Researcher: The surface this minibinder covers is mostly helical, with a hydrophobic patch bordered by threonines, histidines and positively charged side chains. It belongs to a Streptomyces protein containing an RNA polymerase sigma factor 70 region 4 type 2 domain.

The target sequence is: MSAAADDPAPDPGGAEDACEREIEVLYAAFQPVVQRKATLAAAGHTQDAWDATQHAFIKAWEHLRRPDAPHVANWQGWLVKTAVRHVLFARRHDSSTVPLEDTDRPGDQVLLEDHVVLKETYQSTLDAIADLTERQRQALVLVHIAGCSTTEAARDMGVTNSTVRNLIHQARSRLTAATGEASDV

The starting binder, 71 residues long, is: SIEEMSKEVAKEIKKNPSYDFEELNELFDVSEFYESLASDDDDEDYEKLVKIAKSLIKKLKELIEIIKKNQ

A model of the two together, with the target as the first chain:
Amino acid sequence: MSAAADDPAPDPGGAEDACEREIEVLYAAFQPVVQRKATLAAAGHTQDAWDATQHAFIKAWEHLRRPDAPHVANWQGWLVKTAVRHVLFARRHDSSTVPLEDTDRPGDQVLLEDHVVLKETYQSTLDAIADLTERQRQALVLVHIAGCSTTEAARDMGVTNSTVRNLIHQARSRLTAATGEASDV
Amino acid sequence: SIEEMSKEVAKEIKKNPSYDFEELNELFDVSEFYESLASDDDDEDYEKLVKIAKSLIKKLKELIEIIKKNQ
């Protein structure tokens, strides 16, 4: 009588196949939005955003493989928070910033003039985020791009809730000064 | 309200793959960002942030209408 008959060893390929299928579903559904949110958090540094996006999906796969992992009710929010935290806090082996090469990519062109104005607004926002202090950017981005509470952001940053609120207040003032001209209206 | 306008744009983007392209989604993400920043109506920058968010959402709606007419 085999003691293992009621709980045979799992098919090694079957368990990994199930996780791969589930992560493929999450990737198809959420990779574009995670990449975009990470790009905004990285103030336009697309390599950092791409690295953070890959990191988030690796962490999601590790989460799915743990039988005792808490249920995730909102995968988009979970993935965005994971990616943004990586943008803000991950230690780079190479600490020098290397700009991505400008490559001409075919873009979708809807209307030439409207496209130019919209791109200027997007770029102005990225520039404004880049001009924040590191602490201001961390607080603003965690709360207002990743959707963290002030308590979560305070914990992530190792500061008090009051400090997070003050940093966000300062960041709002700098953002509206940098991007608040009425050029869009 | 900004929240209602933003939800309408999000639904239009999700309904139609023709609207799911990089530039439109980038602008929507920025509009959501300013909408989130404008959530505290006690802040002295509230009115400026609301104006930015409304301007972005209005331009998004205009862009979507142009795309509909070209289909």

Modeller: Every structure and binding outcome we discuss is computed rather than measured. Each candidate mutates the incumbent, meaning the best binder so far.

Researcher: Leu37, in binder helix 2, rests against target Leu140 and His144 and makes a backbone hydrogen bond to Arg172. What does Leu37 to Trp do?

Modeller: That candidate is predicted to bind much more weakly. The tryptophan touches target Leu140, His144, Arg172 and Leu175 and hydrogen-bonds to His144, but the backbone bond goes, as does binder Asp45's bond to target Thr176. The ring is probably too bulky to seat well.

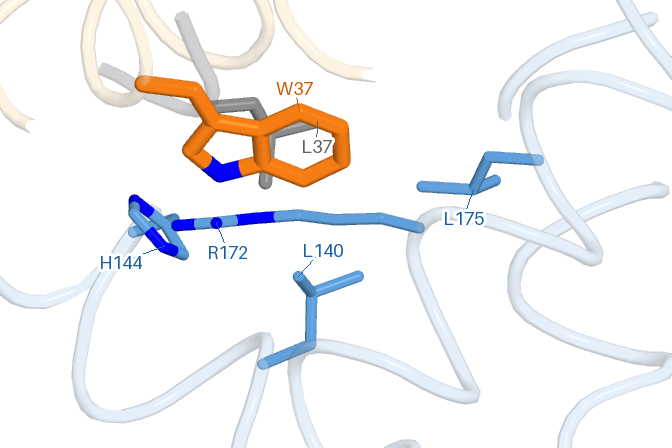
Leu37 to Trp, with the old side chain gray, the new one orange, and target Leu140, His144, Arg172 and Leu175 blue. These views use one predicted model apiece and draw its polar contacts as dashes; some don't hold up in repeat predictions, and the text doesn't count them.

Researcher: What about Glu26 to Pro with Lys59 to Val? The glutamate forms a salt bridge with target Lys119 and touches Tyr122; the lysine lies against target Val117 and Leu118.

Modeller: Predicted binding is about the same, so the incumbent stays. The proline meets target Arg36 and Tyr122, while the valine makes no lasting contact. The binder shifts, bringing helix 1 against target Val117 and Thr121, which may offset the losses.

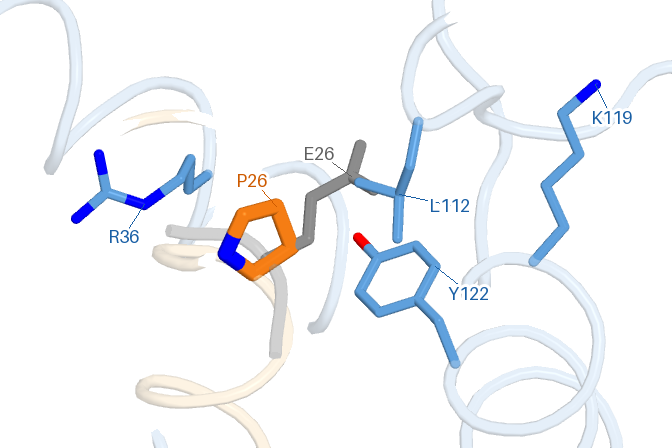
Glu26 to Pro, with target Arg36, Leu112, Lys119 and Tyr122.

Researcher: And Lys59 to Tyr alone, at that contact with target Val117 and Leu118?

Modeller: It is predicted to bind about as tightly as the incumbent. The tyrosine keeps only the Leu118 contact, suggesting that lysine is dispensable here.

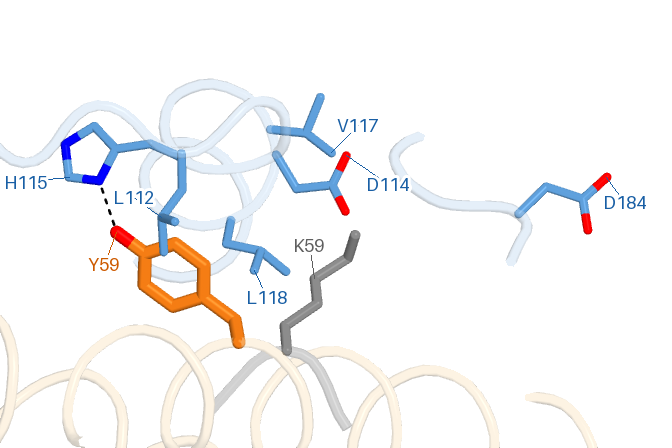
Lys59 to Tyr, with target Asp114, His115, Val117 and Leu118.

Researcher: Leu49, in binder helix 3, sits against target Arg172 and Thr176. How does Leu49 to Asp fare?

Modeller: This one is predicted to bind far more weakly. The aspartate gains a salt bridge with Arg172, but the leucine's packing disappears, and binder Asp45 loses its hydrogen bonds to target Ser173 and Thr176. Partly burying a charge probably costs more than the pairing returns.

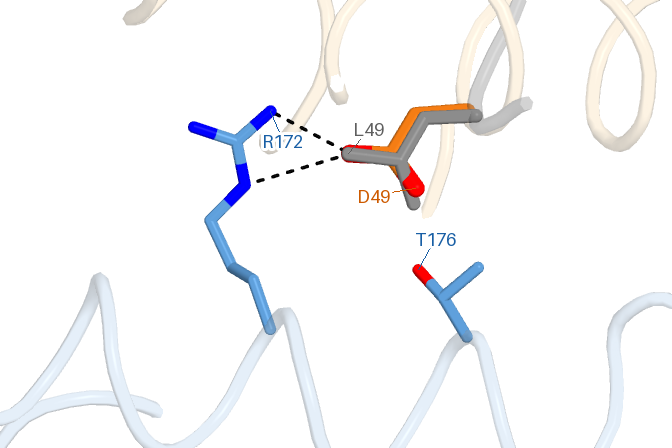
Leu49 to Asp, beside target Arg172 and Thr176.

Researcher: Binder Tyr34 hydrogen-bonds to target Thr125 and Thr179 and leans on Thr125. What follows from Tyr34 to Phe?

Modeller: Modelled binding hardly changes. Both hydrogen bonds go, yet the ring lies against both threonines, so it seems to matter more than the hydroxyl.

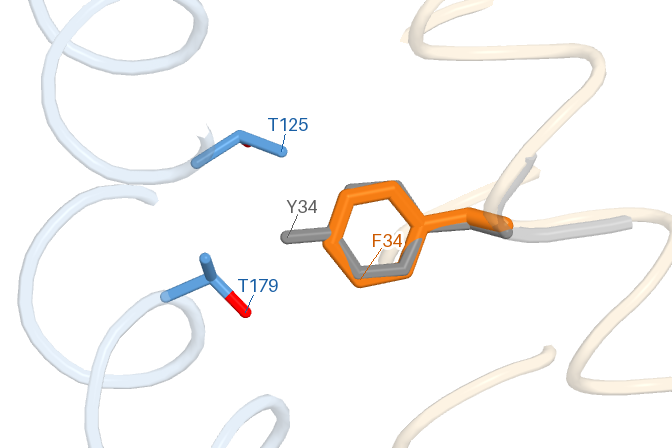
Tyr34 to Phe, beside target Thr125 and Thr179.

Researcher: Binder Phe33 touches target Thr125, Ile129, Leu140, His144, Ile145 and Leu175. What about Phe33 to Arg?

Modeller: The candidate is predicted to bind much more weakly, and it cannot be placed reliably on the target. This largely hydrophobic pocket probably suits a phenyl ring far better than a charged group that prefers water.

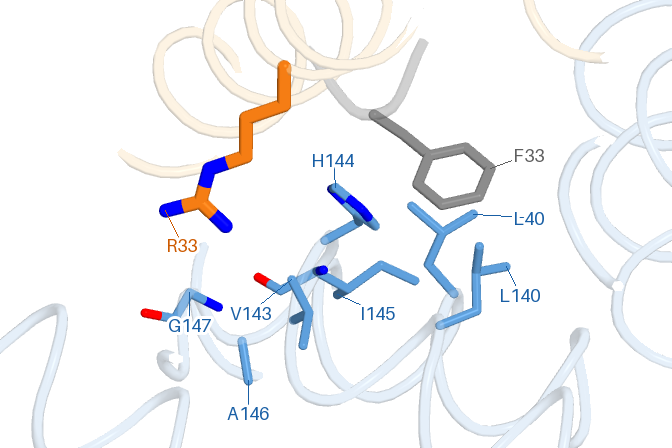
Phe33 to Arg, overlaid on the incumbent's pose, with target residues including Leu140, Val143, His144 and Ile145.

Researcher: Suppose Tyr34 to Val comes with Glu44 to Phe. The tyrosine bonds to target Thr125 and Thr179, and the glutamate, in a loop, to target His169.

Modeller: Far weaker binding is predicted, with no dependable arrangement from which to read contacts. Valine may be too short to replace the ring, but either mutation could be responsible.

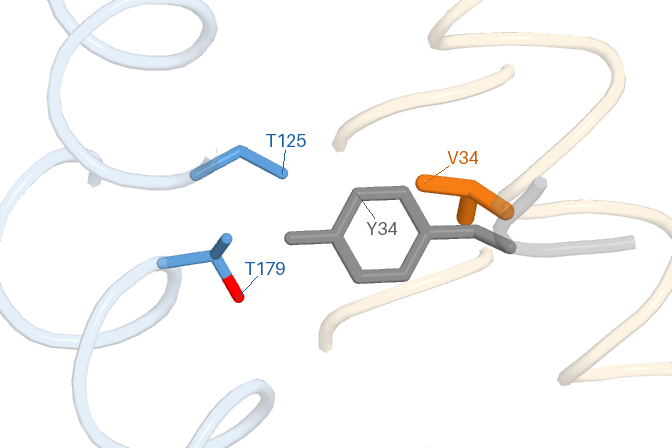
Tyr34 to Val, with target Thr125 and Thr179.

Researcher: How about Asp45 to Glu with Leu49 to Ile? The aspartate hydrogen-bonds to target Ser173 and Thr176, and the leucine touches target Arg172 and Thr176.

Modeller: Together they leave predicted binding roughly level. The glutamate touches both old partners but bonds only to Thr176, and the isoleucine keeps the leucine's contacts. Preserving each side chain's character likely explains the tolerance.

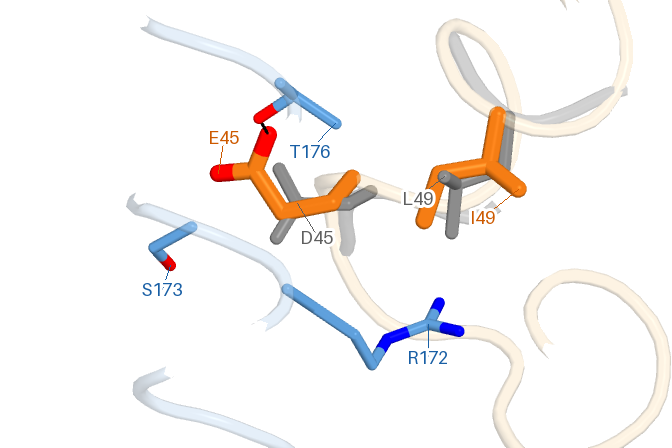
Asp45 to Glu and Leu49 to Ile, with target Arg172, Ser173 and Thr176.

Researcher: Take Phe33 to Leu with Leu37 to His. Both original residues press against target Leu140 and His144.

Modeller: That binder is predicted to bind much more weakly, and its position on the target is uncertain. Shrinking one hydrophobic side chain while making its neighbour polar plausibly leaves the pocket poorly filled, though their effects cannot be separated.

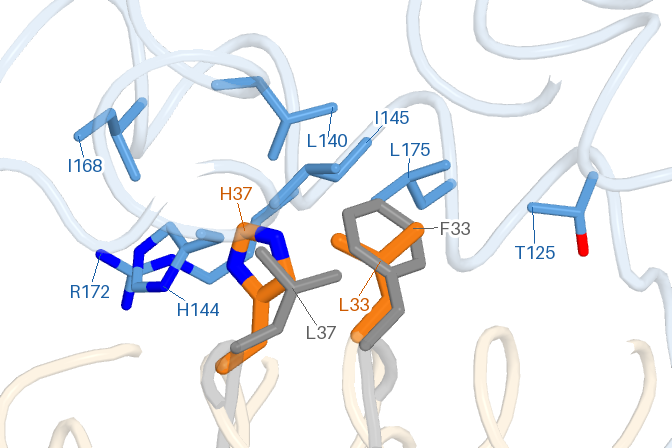
Phe33 to Leu and Leu37 to His, with target residues including Leu140, His144, Ile145 and Leu175.

Researcher: Binder Tyr46, in helix 3, has no consistent contact with the target. What does Tyr46 to Ser do?

Modeller: It is predicted to bind more tightly and becomes the incumbent. The serine hydrogen-bonds to target Arg172, and binder Asp40 gains a bond to target His144, although some contacts with target Thr176 go. The smaller side chain may let the adjoining loop settle closer.

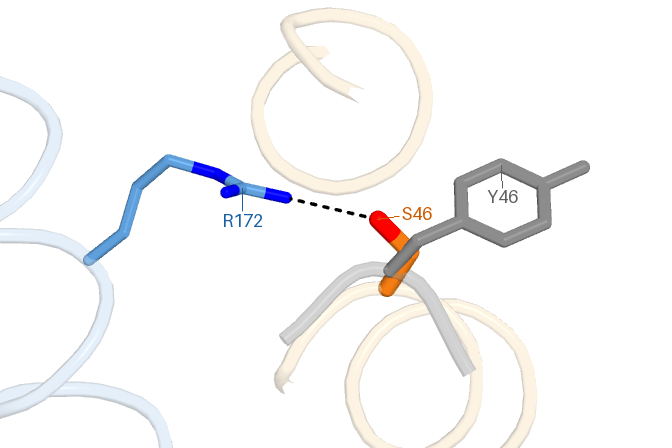
Tyr46 to Ser, beside target Arg172.

Researcher: With Ser46 in place, what about Leu37 to Val and Ile52 to Gly? The leucine contacts target Leu140, His144 and Arg172; the isoleucine covers target Thr179 and Gly180.

Modeller: The pair is predicted to bind more weakly. The valine keeps the leucine's partners and adds target Leu175, while the glycine loses contact. Lost packing and a floppier helix make glycine the likelier cause, but it is not tested alone.

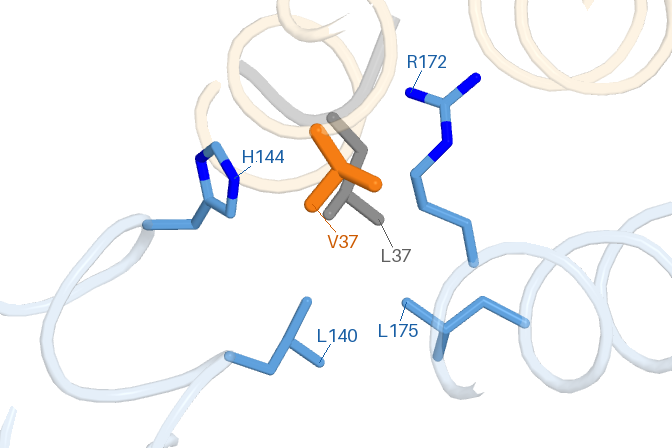
Leu37 to Val, with target Leu140, His144, Arg172 and Leu175.

Researcher: Consider Tyr19 to Val with Glu26 to Pro. In this incumbent, the tyrosine has no regular target partner, and the glutamate rests on target Arg36 and Tyr122.

Modeller: Tighter binding is predicted, so both mutations join Ser46 in the incumbent. The proline keeps those partners, the valine stays off the interface, and binder Leu27 now reaches target Lys119. Proline may favor a useful local backbone shape, but its earlier pairing gave no gain, and neither mutation can take sole credit.

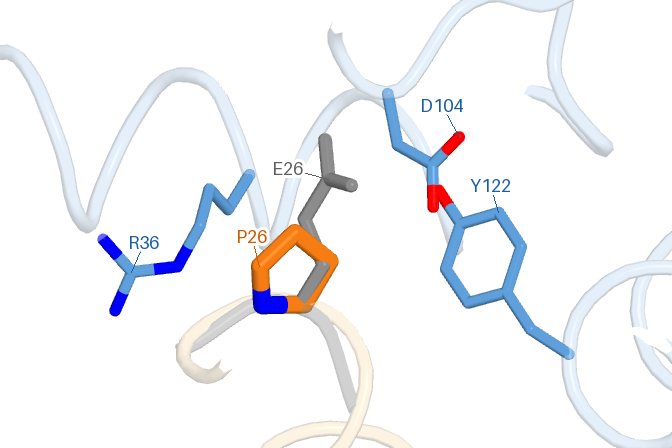
Glu26 to Pro, with target Arg36, Asp104 and Tyr122.

Researcher: Binder Tyr34 now both touches and hydrogen-bonds to target Thr125 and Thr179. What happens with Tyr34 to Leu?

Modeller: The candidate is predicted to bind more weakly. Leucine reaches only Thr179. Since phenylalanine is tolerated, a flat aromatic ring appears better at spanning the two threonines.

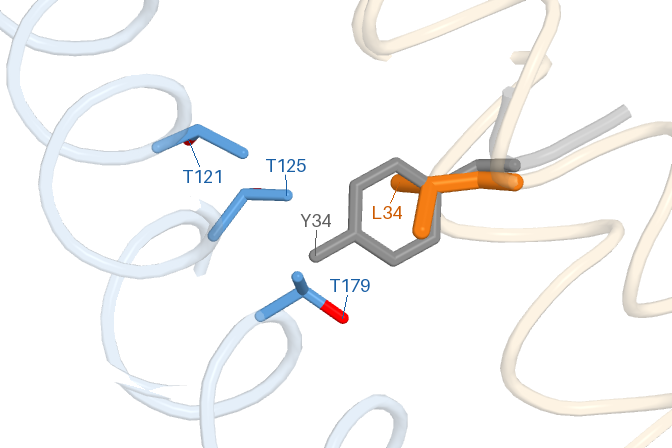
Tyr34 to Leu, with target Thr121, Thr125 and Thr179.

Researcher: And Met5 to His with Glu8 to Ala? Both lie in binder helix 1, without persistent target contacts.

Modeller: Predicted binding weakens. Neither new residue engages the target, and binder Asp40 loses its bond to target His144. The contacts do not explain how these mutations act.

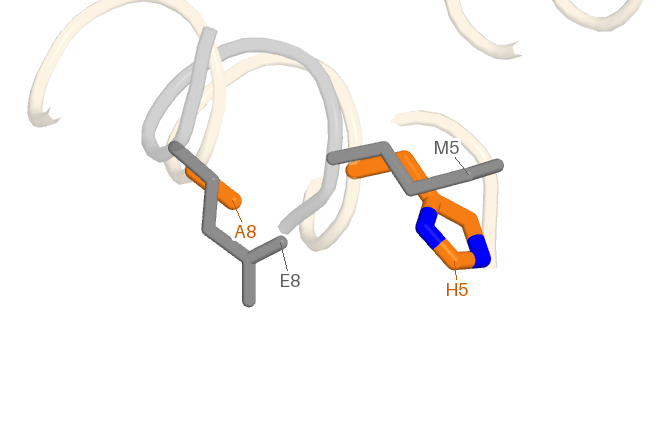
Met5 to His and Glu8 to Ala, with no target residue near enough to draw.

Researcher: What about Leu37 to Ile? Here the leucine touches target His144 and has its backbone bond to target Arg172.

Modeller: It is predicted to bind about equally well, so leucine stays. Isoleucine preserves both interactions, consistent with a site that suits a medium-sized aliphatic side chain.

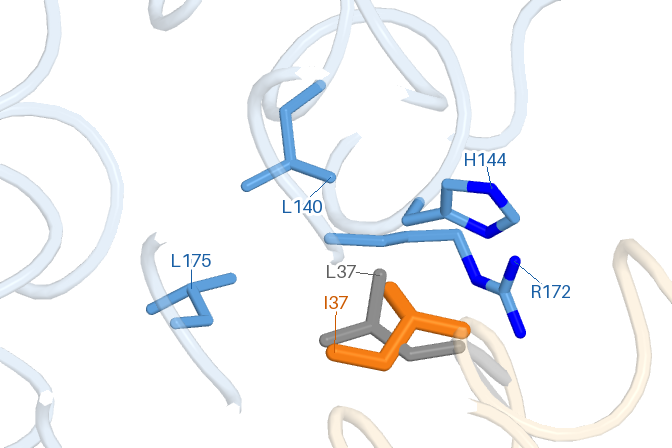
Leu37 to Ile, with target Leu140, His144, Arg172 and Leu175.

Researcher: Binder Asn25, in helix 2, lies against target Arg36. How does Asn25 to Leu compare?

Modeller: With leucine, the binder is predicted to bind more weakly. It still touches Arg36, but binder Asp29 stops packing against that arginine, and binder Leu27 loses target Lys119. A small polar residue may fit this charged edge better.

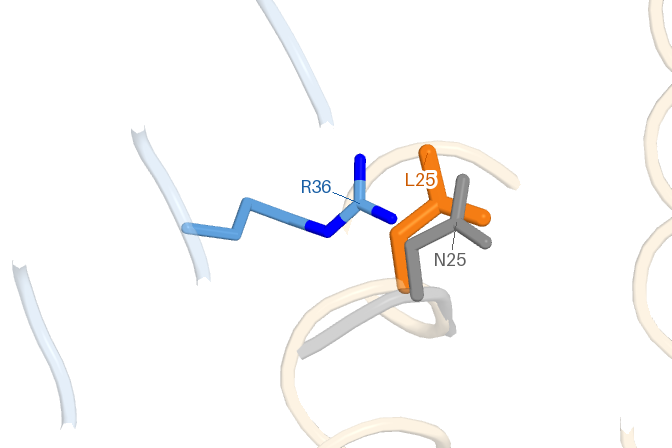
Asn25 to Leu, beside target Arg36.

Researcher: Asp41, in the binder's loop, only grazes target His169 and Arg172. What does Asp41 to Tyr bring?

Modeller: No appreciable change in predicted binding, and it is not kept. The tyrosine lies against target His144, Ile168, His169 and Arg172 and hydrogen-bonds to His144, while binder Asp40 loses its own bond there. One interaction may simply replace another.

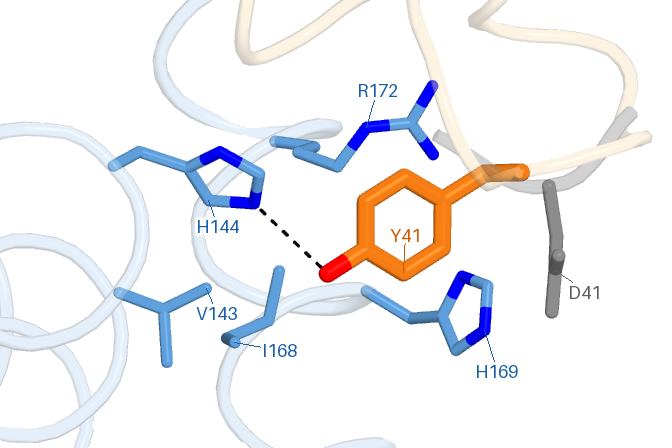
Asp41 to Tyr, with target Val143, His144, Ile168, His169 and Arg172.

Researcher: What of Val9 to Ser with Glu23 to Asp? Neither original residue holds a stable target contact in the incumbent.

Modeller: This candidate is predicted to bind more weakly. The replacements make none either, while binder Leu27 loses target Lys119 and binder Asp43 loses its bond to target His169. The mutations might unsettle the binder's helices, but the contacts leave the cause open.

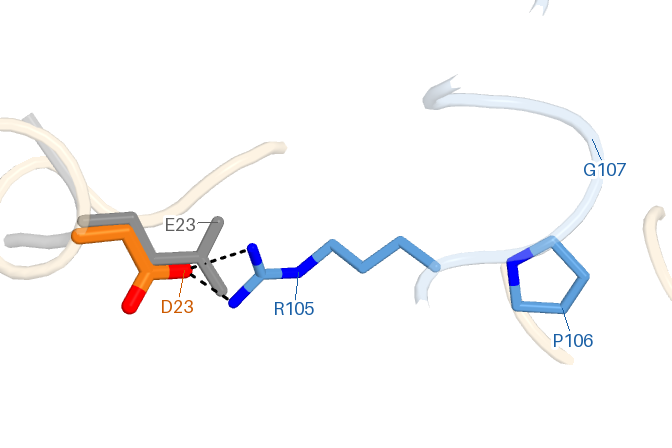
Glu23 to Asp, with target Arg105, Pro106 and Gly107.

Researcher: Which design comes out best overall?

Modeller: The one carrying Tyr19 to Val, Glu26 to Pro and Tyr46 to Ser. It is predicted to bind much more tightly than the starting binder, and its interface is modelled with confidence.

Its sequence is: SIEEMSKEVAKEIKKNPSVDFEELNPLFDVSEFYESLASDDDDEDSEKLVKIAKSLIKKLKELIEIIKKNQ

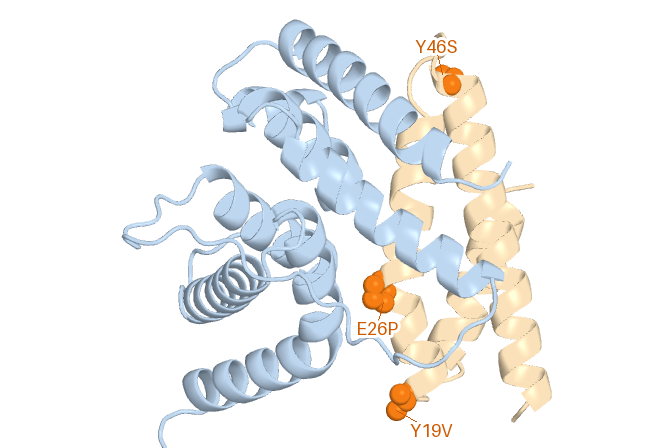
The whole final complex, with the target pale blue, the binder pale orange, and side chains that differ from the start as orange spheres.

Researcher: What does this target want from a binder?

Modeller: The predictions favor a hydrophobic face on binder helix 2. That means phenylalanine at 33, in the pocket formed by target Leu140, His144, Ile145 and Leu175; an aromatic ring at 34, across target Thr125 and Thr179; and leucine or isoleucine at 37. In helix 3, they favor an aliphatic residue at 49 and serine at 46, within reach of target Arg172, and probably keeping Ile52.

Around that centre, the best model pairs binder Asp29, Glu32 and Asp43 with target Arg36, Lys37 and Arg172, retains Asn25, and carries Pro26 together with Val19.

The predictions disfavor arginine at 33, aspartate at 49, a bulky ring at 37 and losing the ring at 34. They also give reason for care away from the interface, where mutations can still weaken modelled binding, and for not judging a side chain simply by how much of the target it touches.